Engineer: The target is a DUF2007 domain-containing protein from Flavobacteriales, possibly just one domain of it: MKKQVFLFKGSFIETKRLEFELNSNNINPIIVNNKRSALLSGFGYNPNENIIIYVFEDQLEKSKTILQSLTI
The starting binder is a nanobody of 122 residues: QVQLVESGGGLVQAGGSLRLSCAASGSISSFTDVGWYRQAPGKQRELVAVIRRSGNTYYADSVEGRSTISSDNAKNTVYLQLSSLKPEDTAVYYCNAFKFGALGSGDSKEYWGQGTQVTVSS

Backbone model:
């Protein structure tokens, strides 16, 4: 039975990039958006947007390594 | 503040090729990734290709095998070579650069160019 564990909380643009990189490594994260809105754009910078990414616990260490590689 | 300027678009016959350029006003080696997106009339903007700082690349299925993304860090320029062009490739092509900030800092940055039109005639 696989648990979902916290990986990352950030802006829309940060989470879109992290999701893309995780998918490229065969990791399909669970993304929680507190507000769903057609008004949210992929074009702009929105510092007040808080999106949470979870992964399954058996993917956590690899996911952390991927995240660290993005911040260097 | 970084500015991105696209060039190389235009009118081309189906089966032809174009090379798009994205010149940055700052060092492109500092970005997490630089890439190309496109938006056709009446459609949502879609990813075309990305080159990461590591040199790794990604291509959308719609252009895989017909495109090459590359960078010239000395010129602060990213290129998208498109070949075997189809009318379906008609769109405005946008350059995008993204830099992840430190975790929890809120310093992540995203930049967009103004776009260059590619029109493929049959």
């Amino acid at each position: 039975m696989k648990k979902q564990v916290f990986l990352f909380k950030g802006s829309f643009i940060e989470t879109k990039r992290l999701e893309f990189e995780l998918n490229s490594n065969n990791i399909n994260p669970i993304i929680v958006n507190n507000k769903r809105s057609a008004l949210l754009s992929g074009f702009g910078y929105n510092p007040n947007e808080n999106i949470i990414i979870y992964v399954f616990e058996d993917q956590l260490e690899k996911s952390k390594t991927i995240l660290q590689s993005l911040t260097i | 503040q970084v500015q991105l300027v696209e060039s190389g678009g235009g009118l081309v016959q189906a089966g032809g090729s174009l090379r798009l350029s994205c010149a940055a006003s700052g060092s492109i080696s500092s970005f997490t990734d630089v890439g190309w997106y496109r938006q056709a009339p009446g459609k949502q903007r879609e990813l075309v290709a990305v080159i990461r700082r590591s040199g790794n690349t990604y291509y959308a299925d719609s252009v895989e095998g017909r495109s090459t993304i590359s960078s010239d860090n000395a010129k602060n320029t990213v290129y998208l070579q498109l070949s075997s062009l189809k009318p379906e490739d008609t769109a405005v092509y946008y350059c995008n650069a993204f830099k992840f900030g430190a975790l929890g800092s809120g310093d992540s940055k995203e930049y967009w160019g103004q776009g260059t039109q590619v029109t493929v005639s049959s």
How does it sit on the target?

Analyst: It has no reliable placement. Every structure and binding outcome here is computed, with none measured. Numbering runs sequentially along each chain, without an antibody scheme, and all replacements are in the binder, whose three variable loops are CDR1, CDR2 and CDR3.

Engineer: Is it correct to say that T32N outperforms the starting design?

Analyst: No, it is predicted to underperform. This CDR1 replacement trades a branched, hydroxyl-bearing side chain for an amide. Neither version settles on the target, so there are no trustworthy contacts to explain the decline.

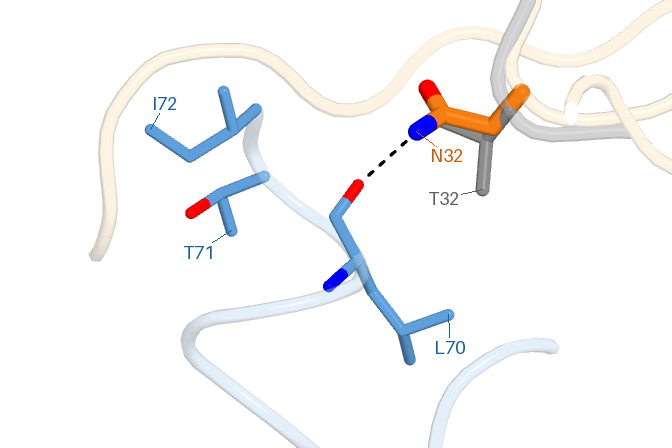
T32N near target L70, T71 and I72, with the old side chain gray, the new one orange and target residues blue. Only one of the repeated predictions is pictured each time, with dashes for its possible hydrogen bonds; only those that persist from model to model count as bonds in the text.

Engineer: Estimate whether L103W improves, impairs or maintains binding.

Analyst: It likely impairs predicted binding. A large aromatic side chain replaces leucine in CDR3, but where either would touch the target is uncertain.

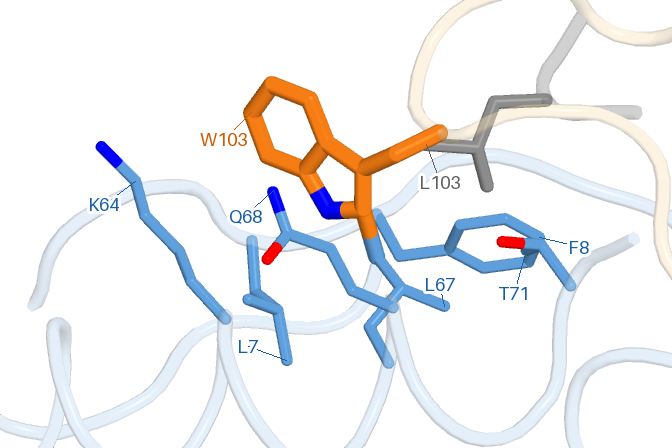
L103W with target L7, F8, K64, L67, Q68 and T71.

Engineer: Would dropping D33E from the panel mean missing a better binder?

Analyst: No, modelled binding declines. This CDR1 residue keeps its negative charge and grows by one carbon, and the binder still lacks a definite position.

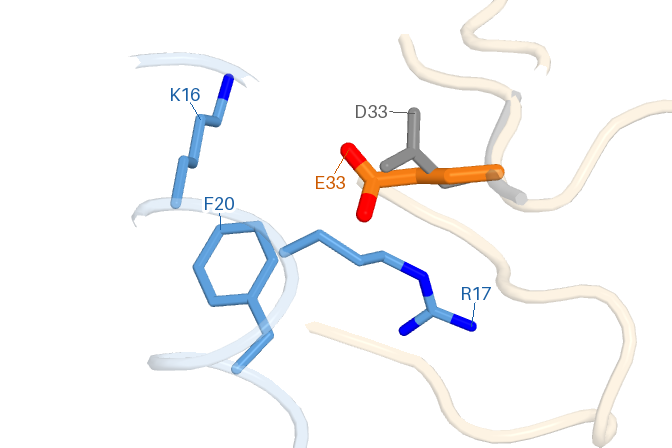
D33E with target K16, R17 and F20, the old binder overlaid on the new pose.

Engineer: Briefly: F100L and binding?

Analyst: Predicted to impair it. CDR3 gives up an aromatic ring for a smaller hydrophobic group. With both placements uncertain, I cannot point to a lost contact.

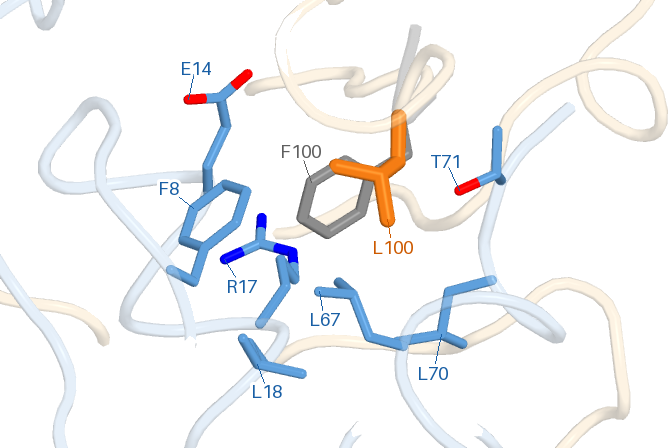
F100L among target F8, E14, R17, L18, L67, L70 and T71.

Engineer: Give me a call on R53D: keep, cut or indifferent?

Analyst: Cut; computed binding worsens. A positive charge in CDR2 turns negative, but neither residue has an identifiable partner on the target.

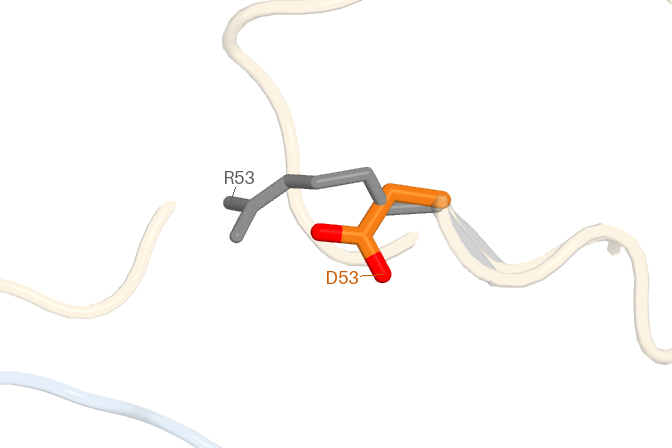
R53D, the old binder overlaid on the new pose, with no target residue close enough to draw.

Engineer: Does the candidate with N96D, D107W and S108P outperform the running best?

Analyst: No, it is expected to bind less well. In CDR3, one acid is added, another gives way to tryptophan, and proline restricts the backbone. No dependable complex emerges, and their effects cannot be separated.

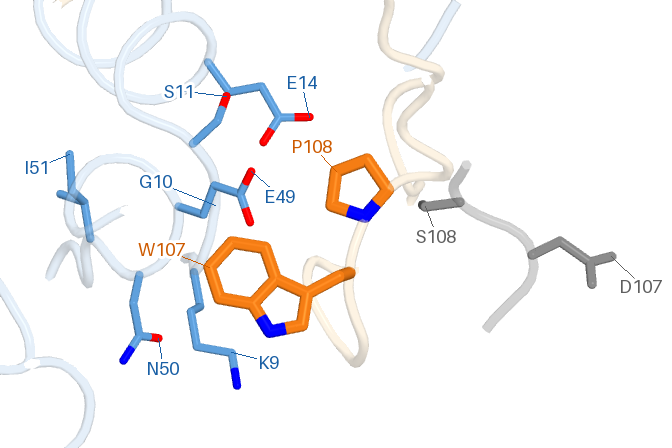
D107W and S108P near target residues including K9, S11, E14 and E49, the old binder overlaid on the new pose.

Engineer: What is your estimate for E110W: better, worse or unchanged?

Analyst: Worse, by the prediction. A CDR3 acid becomes a bulky, neutral aromatic. The docking remains unresolved, and so does the cause.

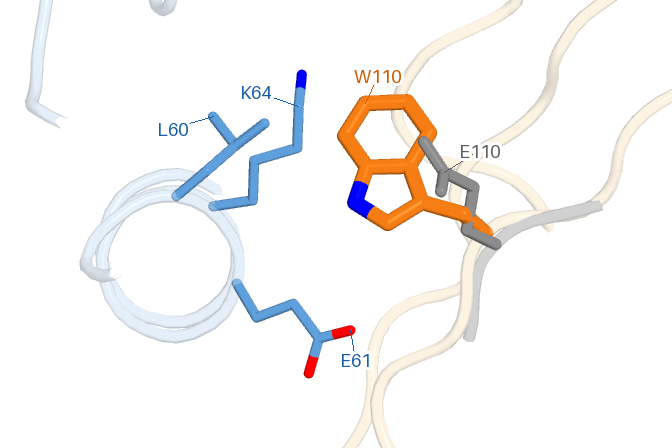
E110W with target L60, E61 and K64, the old binder overlaid on the new pose.

Engineer: If I drop the candidate pairing L103F with S108I, do I miss a better binder?

Analyst: No, predicted binding falls. CDR3 gains hydrophobic bulk without finding a clear site, and the starting design remains the running best.

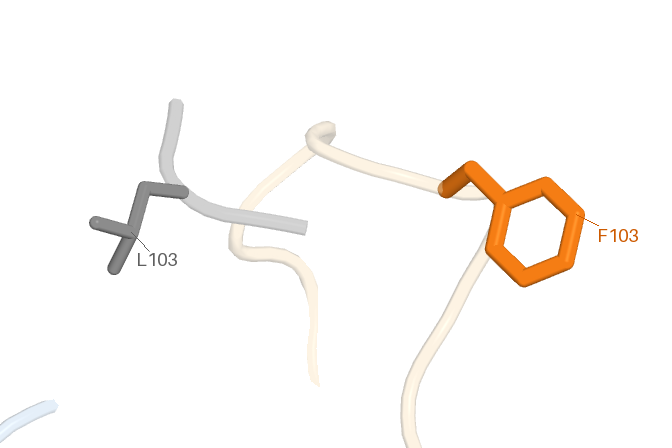
L103F, the old binder overlaid on the new pose, with no target residue within drawing range.

Engineer: Briefly: R52N and binding?

Analyst: Predicted to improve it, and the binder now takes a well-defined position. In CDR2, N52 rests against F20 and E21 on a target helix and hydrogen-bonds to E21. Arginine might seem the natural partner for glutamate, but the short amide may fit where a long side chain cannot. R52N is carried forward.

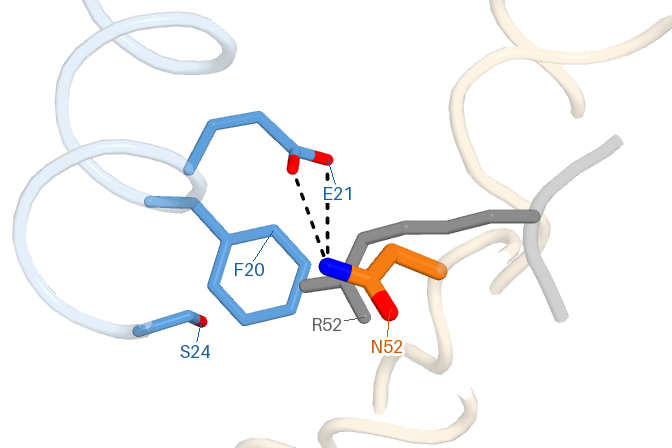
R52N with target F20, E21 and S24.

Engineer: Your call on A97G: keep, cut or indifferent?

Analyst: Indifferent; modelled binding is about level. A97 in CDR3 only grazes target R17, and glycine makes no lasting contact. Elsewhere, binder T32 and R53 come against target L70 and I72 respectively, and binder Y37 hydrogen-bonds to R17, while binder F100 leaves target L18. These changes may offset one another. The running best keeps A97.

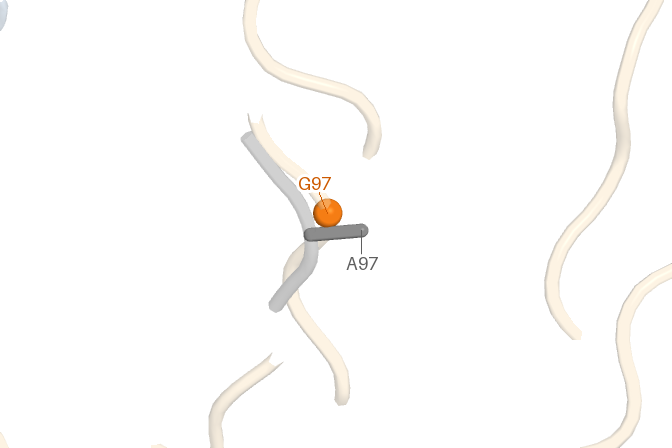
A97G, with no target residue near enough to draw.

Engineer: Is it correct that T32N, now added to R52N, outperforms the running best?

Analyst: Yes, it is predicted to. T32 only brushes target E21 and L70, whereas N32 hydrogen-bonds to the L70 backbone. Binder Y37 gains a hydrogen bond to target R17, and binder F100 settles against that arginine. F100 loses its packing with target F8 and L67, as does binder N52 with E21.

The same replacement hurts the starting design, which suggests the amide is useful only once the binder is positioned to give it a partner. T32N joins the running best.

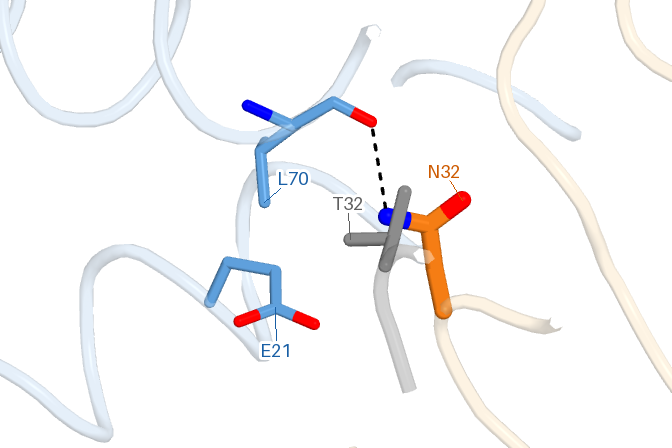
T32N with target E21 and L70.

Engineer: Estimate the effect of V50I together with F100N.

Analyst: Predicted binding drops sharply, and the placement becomes unreliable. In the running best, V50 of CDR2 lies against target F20, and F100 of CDR3 against target R17, L18 and L70. Isoleucine may crowd the first site, or a small polar amide may fail to cover the leucines at the second. Neither replacement can be blamed alone, and neither is kept.

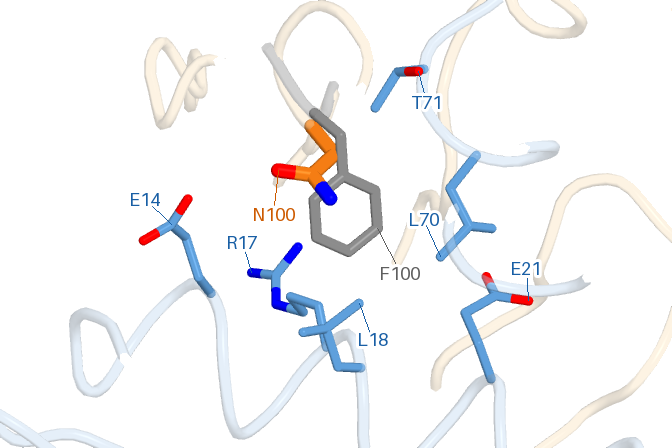
F100N overlaid on the earlier pose, with target E14, R17, L18, E21, L70 and T71.

Engineer: Would leaving out F98Q cost me a better binder?

Analyst: No, it is expected to bind far worse. The F98 ring in CDR3 lies across target I13 and R17, one helical turn apart. With glutamine, the binder loses its defined position. A flexible polar side chain probably cannot replace that broad nonpolar face, so F98 stays.

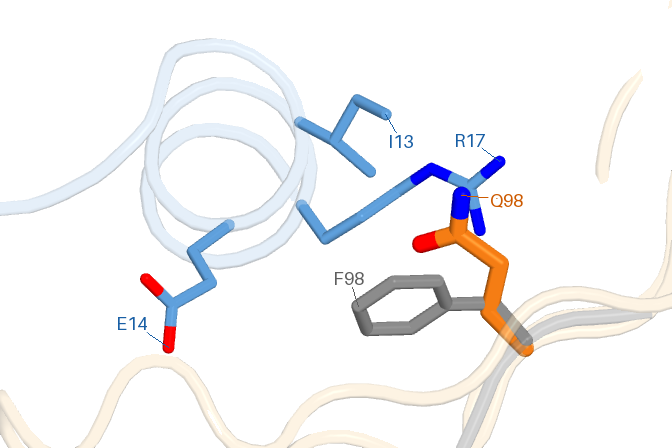
F98Q overlaid on the earlier pose, with target I13, E14 and R17.

Engineer: Briefly: S30R plus G104Y, and binding?

Analyst: A predicted improvement. G104 in CDR3 just skims target F8 and E14, while Y104 presses against F8 and K9 on a target strand. Binder N52 also regains its packing with target E21. Position 30 in CDR1 has no persistent contact as serine or arginine. The added ring is therefore the more plausible cause, though nothing isolates it. Both are carried forward.

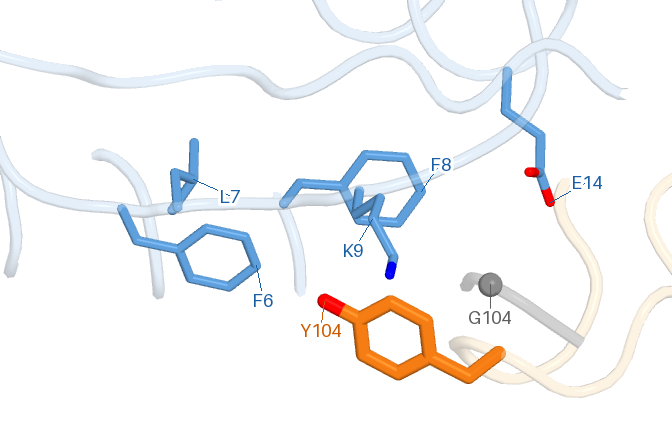
G104Y with target F6, L7, F8, K9 and E14.

Engineer: Keep, cut or indifferent on F98Y with G101F?

Analyst: Cut; computed binding is much worse, with no dependable docking. Beforehand, binder F98 sits against target I13, E14 and R17, and G101, also in CDR3, lightly touches target T71. The added hydroxyl may not fit, or phenylalanine may disrupt a loop shape that glycine allows. This candidate cannot distinguish the two.

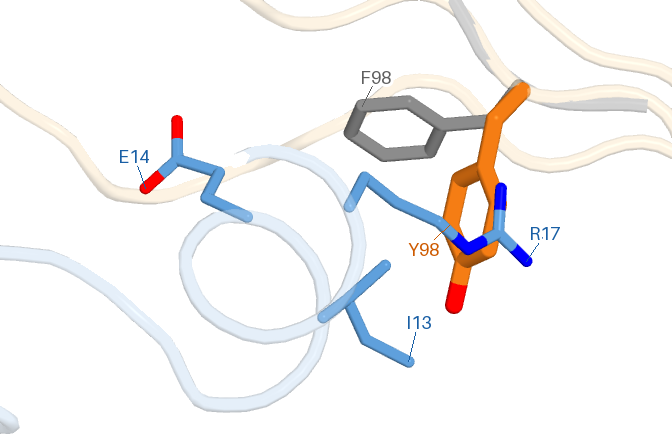
F98Y overlaid on the earlier pose, with target I13, E14 and R17.

Engineer: Does combining S54R, Y58A and L103W outperform the running best?

Analyst: Yes, in the prediction it does. L103 in CDR3 contacts target L67 and T71. The larger W103 keeps both, adds target F8 and L70, and hydrogen-bonds to the L67 backbone. Tryptophan seems suited to this patch between strand and helix, offering both a wide hydrophobic surface and a hydrogen-bond donor. Binder Y104 also gains a hydrogen bond to the backbone of target K9.

In CDR2, position 54 has no sustained contact either way, and A58 meets target F20 as Y58 does. All three replacements go forward, with their separate contributions unresolved by this candidate.

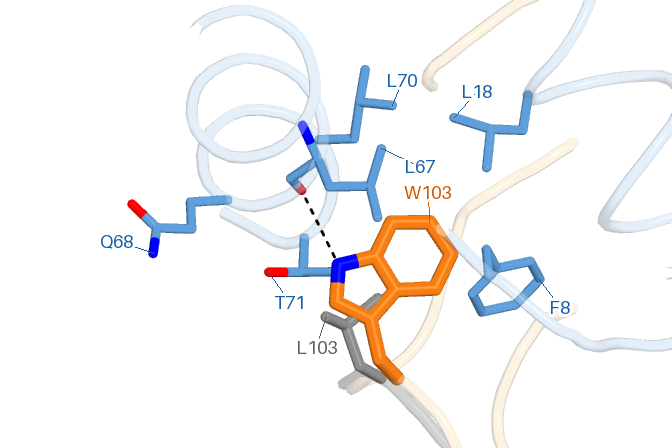
L103W with target F8, L18, L67, Q68, L70 and T71.

Engineer: Estimate whether D33S improves, impairs or maintains binding.

Analyst: It is predicted to impair binding severely. D33 in CDR1 lies against target R17 and forms a salt bridge with it, despite the like charge of target E21 nearby. Serine offers R17 only a hydrogen bond, and the binder shifts. Its V50 gains contact with R17, but its F100 loses target E14, and its Y104 loses both target F8 and the K9 backbone bond. The salt bridge appears to be worth more than relief from repulsion, so D33 stays.

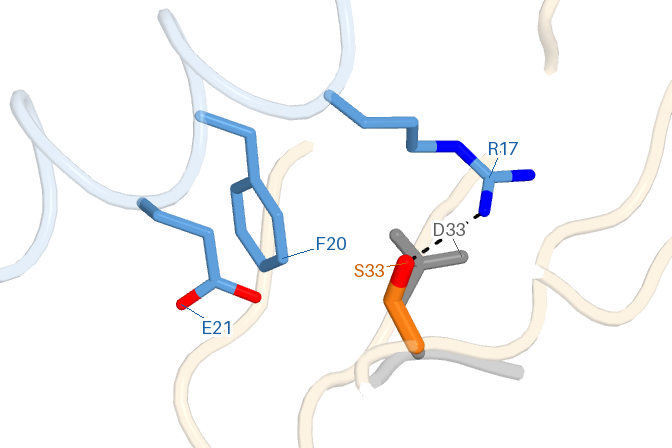
D33S with target R17, F20 and E21.

Engineer: Would I miss a better binder by dropping the reversion W103L?

Analyst: No, modelled binding declines. Leucine still reaches target F8 and L67, but gives up L70, T71 and the L67 backbone bond. Binder R53 and Y104 lose their bonds to the backbones of target I72 and K9, and binder F100 comes off target R17. This isolates a benefit of tryptophan, which stays. Since L103W hurts the starting design, that benefit presumably depends on the rest of the interface holding it over this patch.

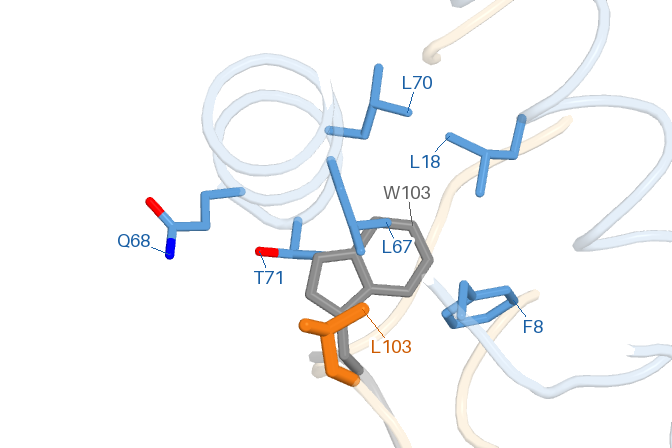
W103L with target F8, L18, L67, Q68, L70 and T71.

Engineer: Which design is best overall?

Analyst: The one carrying S30R, T32N, R52N, S54R, Y58A, L103W and G104Y. It is predicted to bind far better than the start, with a confidently modelled interface.
Its sequence is: QVQLVESGGGLVQAGGSLRLSCAASGSISRFNDVGWYRQAPGKQRELVAVINRRGNTAYADSVEGRSTISSDNAKNTVYLQLSSLKPEDTAVYYCNAFKFGAWYSGDSKEYWGQGTQVTVSS

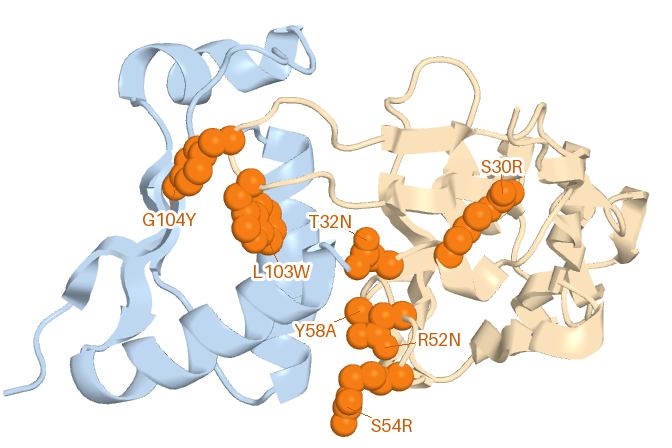
The whole final complex, with the target pale blue, the binder pale orange and side chains that differ from the start as orange spheres.

Engineer: What does this target want from a binder?

Analyst: The predictions favor acidic and polar partners around target R17. Binder D33 and E110 form salt bridges with it, while N96 and the framework residue Y37 supply hydrogen bonds.

They also favor aromatic side chains in CDR3. Binder F98 covers target I13, E14 and R17, and F100 spans target E14, R17, L18 and L70. Binder W103 fills the patch formed by target F8, L67, L70 and T71, and Y104 lies against F8 while bonding to the target's K9 backbone.

Short amides suit binder positions 52 and 32, where they hydrogen-bond to target E21 and the L70 backbone. Around these, the binder's small nonpolar V50 and A58 meet target F20, its R53 bonds to the backbone of target I72, and its S108 bonds to target E14. Binder R30 and R54 have no demonstrated role of their own.

The predictions argue against trading the acid at 33 for serine, the ring at 98 for glutamine, or the seated tryptophan at 103 for leucine. V50I with F100N and F98Y with G101F are strongly disfavored as pairs. They also caution against dismissing a replacement judged on an unplaced binder, since N32 and W103 are favored only once it has a defined position on the target.